Designing a minibinder for dynein light chain roadblock

Our target is dynein light chain roadblock, from Euteleostomi: IIQSHKGVIGTIVVNAEGIPIRTTLDNSTTVQYAGLLHQLSMKAKSTVRDIDPQNDLTFLRIRSKKHEIMVAPDKEYLLIVIQNPSE

We start from a helical minibinder of 76 residues: MSRLERIAERIRRIMESGLSGAEAFRRLAEVLREVLEAENGEPVSDEEFERYLARYEGASPEILAAYIEALLELAQ

Structure prediction before any mutation:
């Protein structure tokens, strides 16, 4: 029941193994994003904890020339939203 | 209509109502709080919610709506 929204390219929910369980995008795009962002998020989580073991990653925001990707860890899941810059 | 569908309809109404971005964001934040409290099974304090909501600083109402909907899908 994920609805379309202006400026939102897609929404993906990824489990702890990096497998997408919900998506608004085509299969090939979903698999590519899920795998890459799961790996990146795992590294970000470890980096945050390596710097301060009593800290945890709460949000990862990746802004590029054409997109902004927001990754929010929630329990064992990753909630990923991809935004197209306003044009 | 299920709880998830009712909340999704509420989000749709907010997004389609012509509200300013700030007003839409504020109303969506109320929806987000309700979803979080339902998942926790207990109220979230104002301070805890403000700290949680801060993760979305700078996000558009559209992004917040998408995130709430993703949380709703997980609640199933």
């Amino acid at each position: 029941i994920i609805q379309s929204h202006k400026g939102v390219i897609g929404t993906i929910v990824v489990n702890a193994e990096g497998i997408p369980i919900r998506t608004t995008l085509d299969n090939s795009t979903t698999v590519q994003y899920a795998g890459l962002l799961h790996q990146l998020s795992m590294k970000a989580k470890s980096t945050v904890r390596d710097i301060d073991p009593q800290n945890d990653l709460t949000f990862l925001r990746i802004r590029s020339k054409k997109h902004e990707i927001m990754v929010a860890p929630d329990k064992e899941y990753l909630l990923i939203v991809i935004q197209n810059p306003s044009e | 209509m299920s709880r998830l569908e009712r909340i999704a309809e509420r989000i749709r109404r907010i997004m389609e109502s012509g509200l300013s971005g700030a007003e839409a964001f504020r109303r969506l934040a109320e929806v987000l709080r309700e979803v979080l409290e339902a998942e926790n099974g207990e109220p979230v304090s104002d301070e805890e919610f403000e700290r949680y909501l801060a993760r979305y600083e700078g996000a558009s109402p559209e992004i917040l709506a998408a995130y709430i909907e993703a949380l709703l899908e997980l609640a199933q």

The site combines target strands carrying T11, M70, A72, L79, V81 and Q83 with loops that include I1 to H5, T58, F59 and K75. The binder meets it mainly through helix 4, with helix 3 alongside. All structures and effects on binding here are computed, not measured. Each mutant is compared with the working design, the best one so far.

Binder A70, in helix 4, rests against target L79. What does A to L at position 70 do to affinity? It raises the predicted affinity, and we carry the edit forward. Leucine keeps L79 and also reaches target I2 and T11, probably filling hydrophobic space that alanine leaves empty.

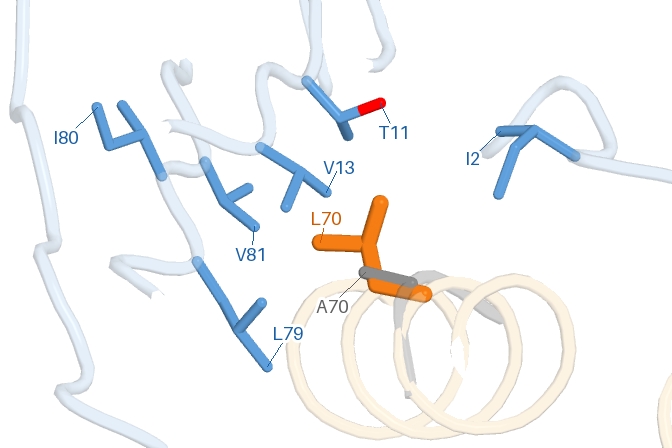
A to L at position 70, with the old side chain gray, the new one orange and target residues, including I2, T11 and L79, blue. These views use one predicted model apiece and draw its polar contacts as dashes; the text counts only contacts that most of the models share.

In helix 3, binder R55 hydrogen bonds to the backbone of target T58 and P73. Does R to D at position 55 make the binder less effective? Yes, it is predicted to, so arginine stays. Aspartate bonds to target T58 and, through its backbone, R61, and touches F59, but it seems too short to bridge to P73 and cannot donate bonds to backbone carbonyls.

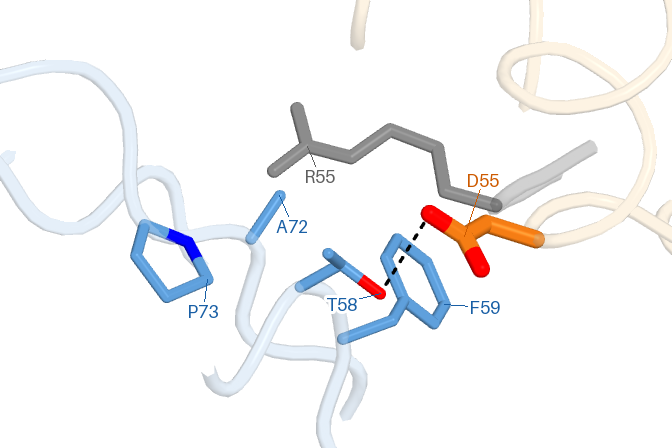
R to D at position 55, beside target T58, F59 and P73.

Binder I11, in helix 1, grazes target Q3 and H5. If the working design acquires I to L at position 11, which way does binding move? Probably nowhere: the prediction is flat, and we keep isoleucine. Leucine has no lasting target contact, and the nearby gains and losses around target I1, Q3 and H5 may cancel.

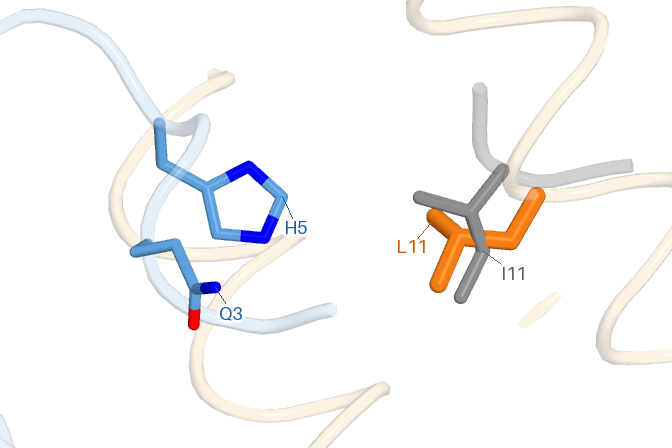
I to L at position 11, near target Q3 and H5.

Binder I63, in helix 4, lies against target M70 and Q83. Would you call I to T at position 63 a gain or a loss? A predicted gain, and it joins the working design. Threonine still touches M70 and adds a hydrogen bond to Q83, suggesting that a hydroxyl suits this partly polar spot.

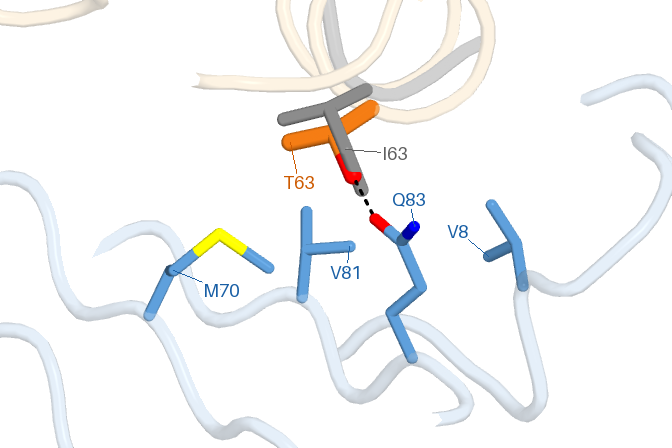
I to T at position 63, among target M70, V81 and Q83.

Binder M15, in helix 1, brushes target H5. After M to K at position 15, how well does the binder bind? Less well, in the prediction, so methionine stays. Lysine hydrogen bonds to target H5 and the S4 backbone, while binder A65 loses H5 and binder Y67 loses target M70. The new bonds may not repay the disturbance to helix 4.

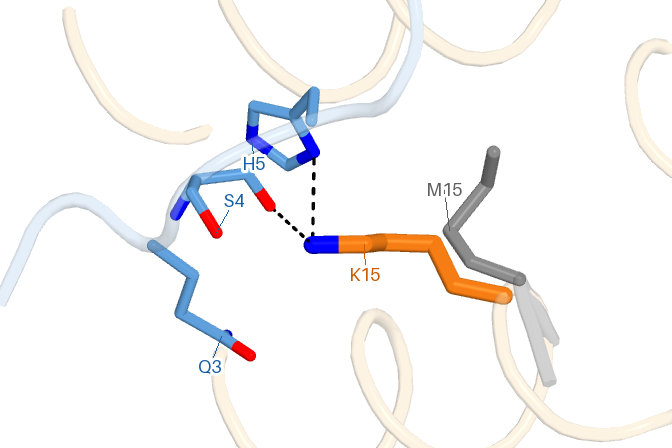
M to K at position 15, beside target Q3, S4 and H5.

Binder L4, also in helix 1, has no stable partner on the target. What does L to I at position 4 do to affinity? It leaves the computed affinity about unchanged, and we retain leucine. Isoleucine only skims target I1, apparently too lightly to matter.

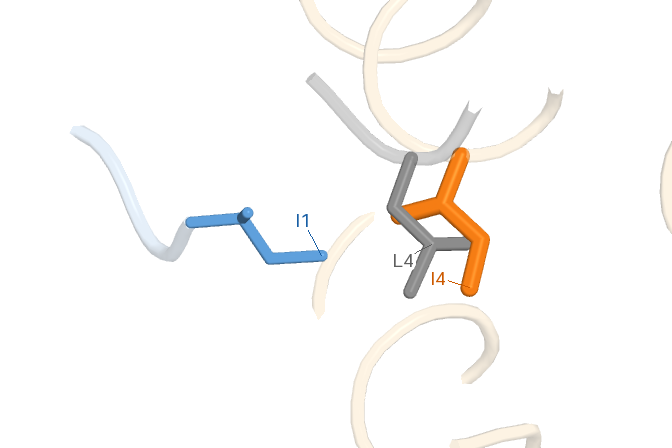
L to I at position 4, near target I1.

In helix 4, binder L71 sits against target L79. Does L to M at position 71 make the binder less effective? Yes, modelled binding weakens, and we drop the edit. Methionine makes only glancing contact with target D74 and L79, so branched leucine probably fits more snugly.

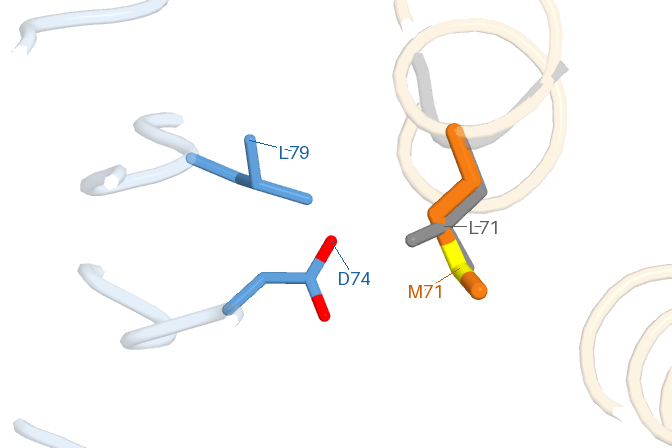
L to M at position 71, beside target D74 and L79.

Binder A75, near the end of helix 4, makes no sustained target contact. With A to L at position 75, which way would binding move? Downward, by prediction, so alanine stays. Leucine finds no partner either. Binder L74 loses target V13 while binder E39 settles against target K75, but these shifts offer no clear explanation.

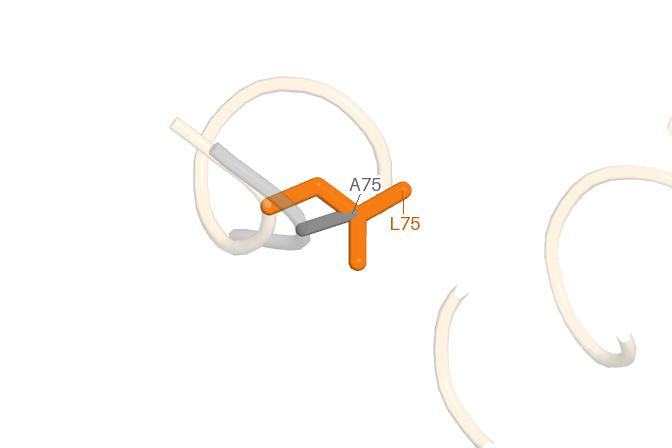
A to L at position 75, with no target residue close enough to draw.

Binder A65, in helix 4, touches target H5. Is A to L at position 65 a gain or a loss? A loss in computed binding, and we set it aside. Leucine touches the same histidine and nothing new, so its bulk may simply be awkward here.

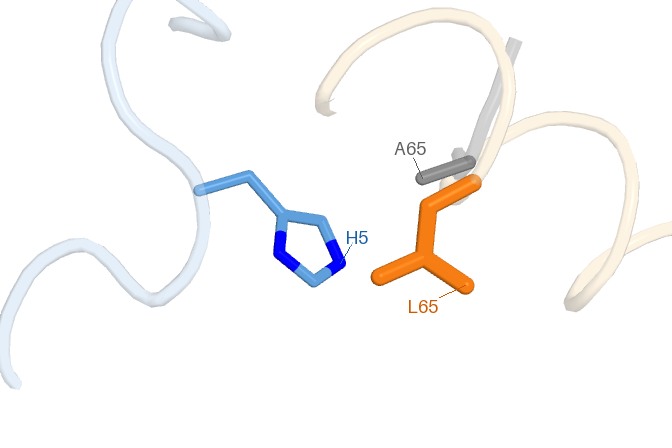
A to L at position 65, next to target H5.

In helix 2, binder E39 forms a salt bridge with target K75. After E to D at position 39, how well does the mutant bind? About as well as before, the prediction says, and glutamate stays. Aspartate preserves the bridge, suggesting that charge matters more than length.

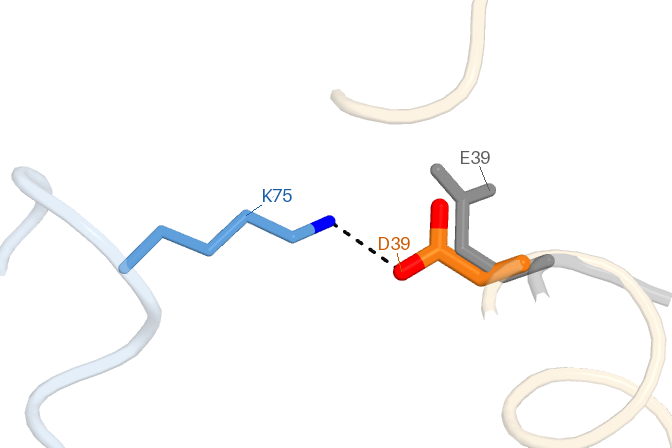
E to D at position 39, next to target K75.

Binder E69, in helix 4, nestles against target I2, Q3 and H5, hydrogen bonding to the latter two. What does E to I at position 69 do to affinity? It lowers the predicted affinity, so we keep glutamate. Isoleucine holds none of these contacts, presumably because a hydrocarbon side chain cannot join the polar network.

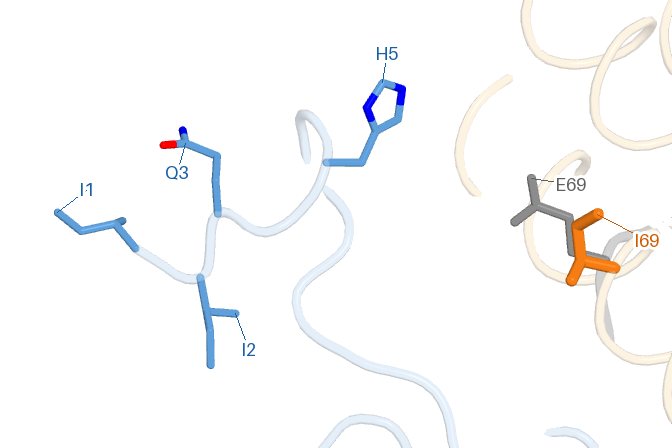
E to I at position 69, near target I2, Q3 and H5.

Binder Y67, in helix 4, lies among target F59, M70, A72, L79 and V81 and bonds to the backbone of M70 and L79. Does Y to A at position 67 make the binder less effective? Yes, far less in the prediction, and tyrosine stays. Alanine scarcely reaches M70, L79 and V81. Neighbors pick up other contacts, but apparently cannot replace the ring and its hydroxyl.

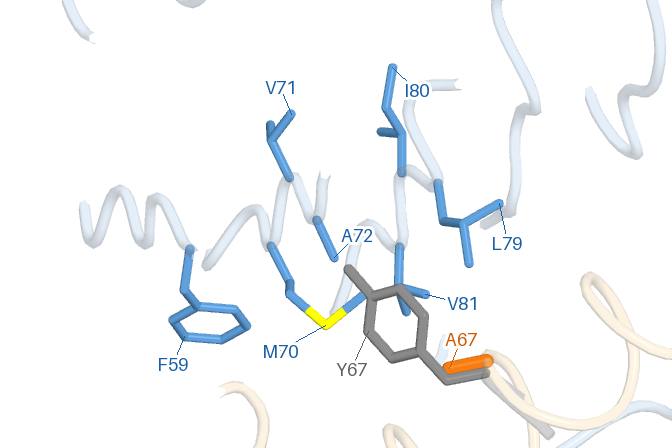
Y to A at position 67, among target F59, M70, A72, L79 and V81.

Binder Y52, in helix 3, only brushes target D74. Given Y to I at position 52, where does binding go? Sharply downward, as modelled, so we discard the edit. Isoleucine has no steady hold on the target, binder E39 loses its salt bridge, and binder R55 loses its bonds to the target backbone. The tyrosine may help position those side chains.

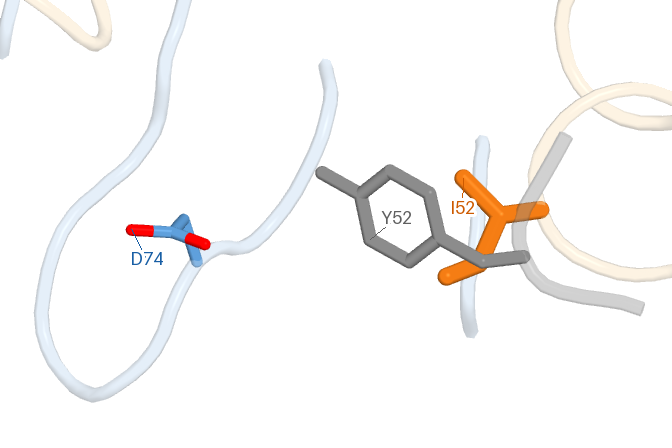
Y to I at position 52, near target D74.

Return to binder E69 and its bonds to target Q3 and H5. Is E to Q at position 69 a gain or a loss? A predicted loss, so glutamate remains. Glutamine still bonds to H5 and the Q3 backbone, but gives up the Q3 side-chain bond and the close fit against H5. The full network seems to need a carboxylate.

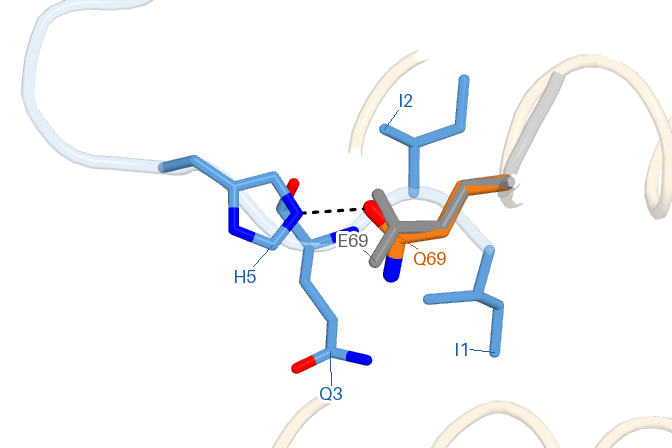
E to Q at position 69, beside target I2, Q3 and H5.

Binder R55 still links the backbone of target T58 and P73. After R to F at position 55, how well does the binder bind? Far less well, by prediction, and we keep arginine. This mutant cannot be placed reliably on the target, so its contacts are unknown. Like aspartate, phenylalanine lacks arginine's hydrogen bond donors, which may be part of the cause.

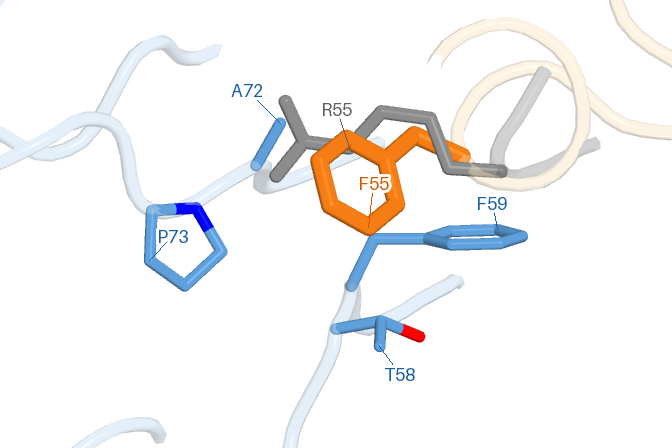
R to F at position 55, with target T58, F59 and P73.

Binder E30, in helix 2, has no regular contact with the target. What does E to P at position 30 do to affinity? It raises the computed affinity, and the edit enters the working design. Proline makes no steady contact either, but binder E39 gains packing and a backbone hydrogen bond with target K75, while binder L74 loses target V13. Proline usually disrupts helices; here it may reshape helix 2 usefully, though the contacts do not establish that.

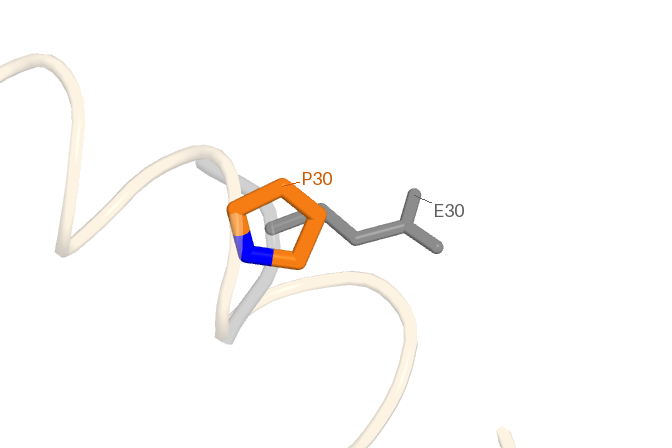
E to P at position 30, with no target residue near enough to show.

Binder E39 now holds target K75 by salt bridge, packing and a backbone bond, close to the like charge of target D74. Does E to M at position 39 make the binder less effective? Yes, predicted binding falls steeply, and glutamate stays. Methionine merely grazes D74, and although binder Y52 gains a bond there, losing K75 probably outweighs any relief from repulsion.

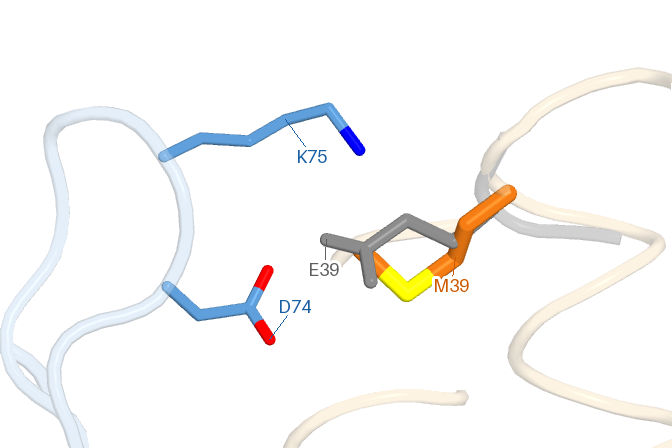
E to M at position 39, beside target D74 and K75.

Binder Y56, in helix 3, leans on target F59. With Y to F at position 56, which way would binding move? Far downward in the prediction, so tyrosine remains. Phenylalanine keeps F59 and adds target M70, but binder R55 loses its bond to target P73, and binder Y67 loses its F59 contact and M70 bond. The hydroxyl may help organize this cluster indirectly.

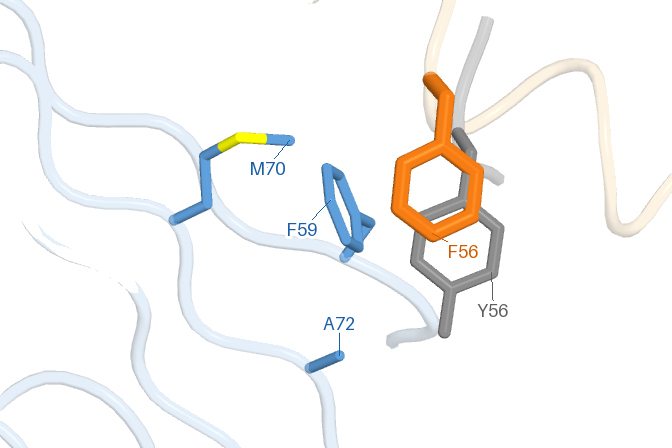
Y to F at position 56, near target F59, M70 and A72.

Consider binder E39 again, paired with target K75. Is E to I at position 39 a gain or a loss? A large predicted loss, and we leave it out. Isoleucine hardly reaches K75, and binder L71 loses target D74. Since aspartate is tolerated and methionine is not, negative charge is the likely requirement.

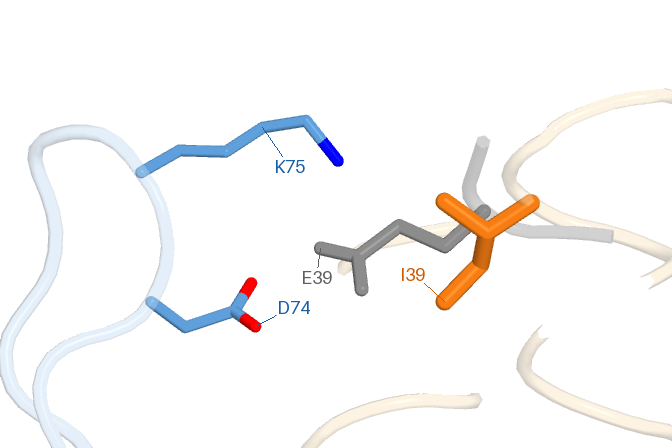
E to I at position 39, beside target D74 and K75.

The best design overall carries A to L at position 70, I to T at position 63 and E to P at position 30. It is predicted to bind far better than the start, with a confidently modelled interface.

Its sequence is: MSRLERIAERIRRIMESGLSGAEAFRRLAPVLREVLEAENGEPVSDEEFERYLARYEGASPETLAAYIELLLELAQ

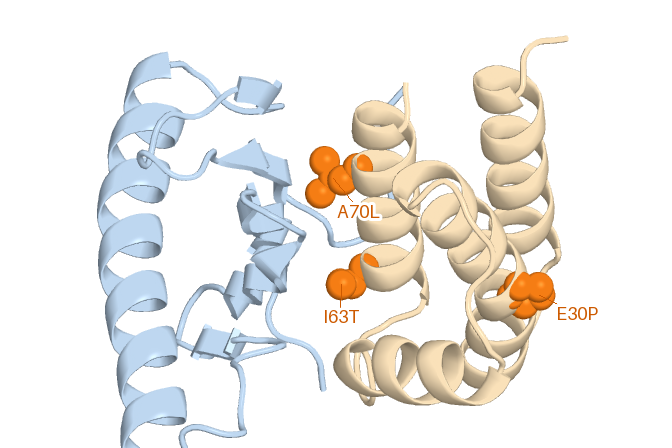
The whole final complex, with the target pale blue, the binder pale orange and side chains that differ from the start as orange spheres.

So what does this target want from a binder? The predictions favor a helix 4 that covers the target's hydrophobic strands with tyrosine at 67 and leucines at 70 and 71, with threonine at 63 to meet target Q83. Around that core they favor specific polar partners: glutamate at 69 for target Q3 and H5, arginine at 55 for the backbone of target T58 and P73, and an acidic residue at 39 for target K75. They also favor binder Y52, Y56 and P30, probably in part for how these position other residues.

The edits to avoid, by the same predictions, are shrinking binder Y67, removing or reversing the charges at 39, 55 and 69, enlarging the alanines at 65 and 75 to leucine, and placing lysine at 15 or methionine at 71. Even an edit that adds a contact can lower predicted binding, so judge each one by what happens to its neighbors too.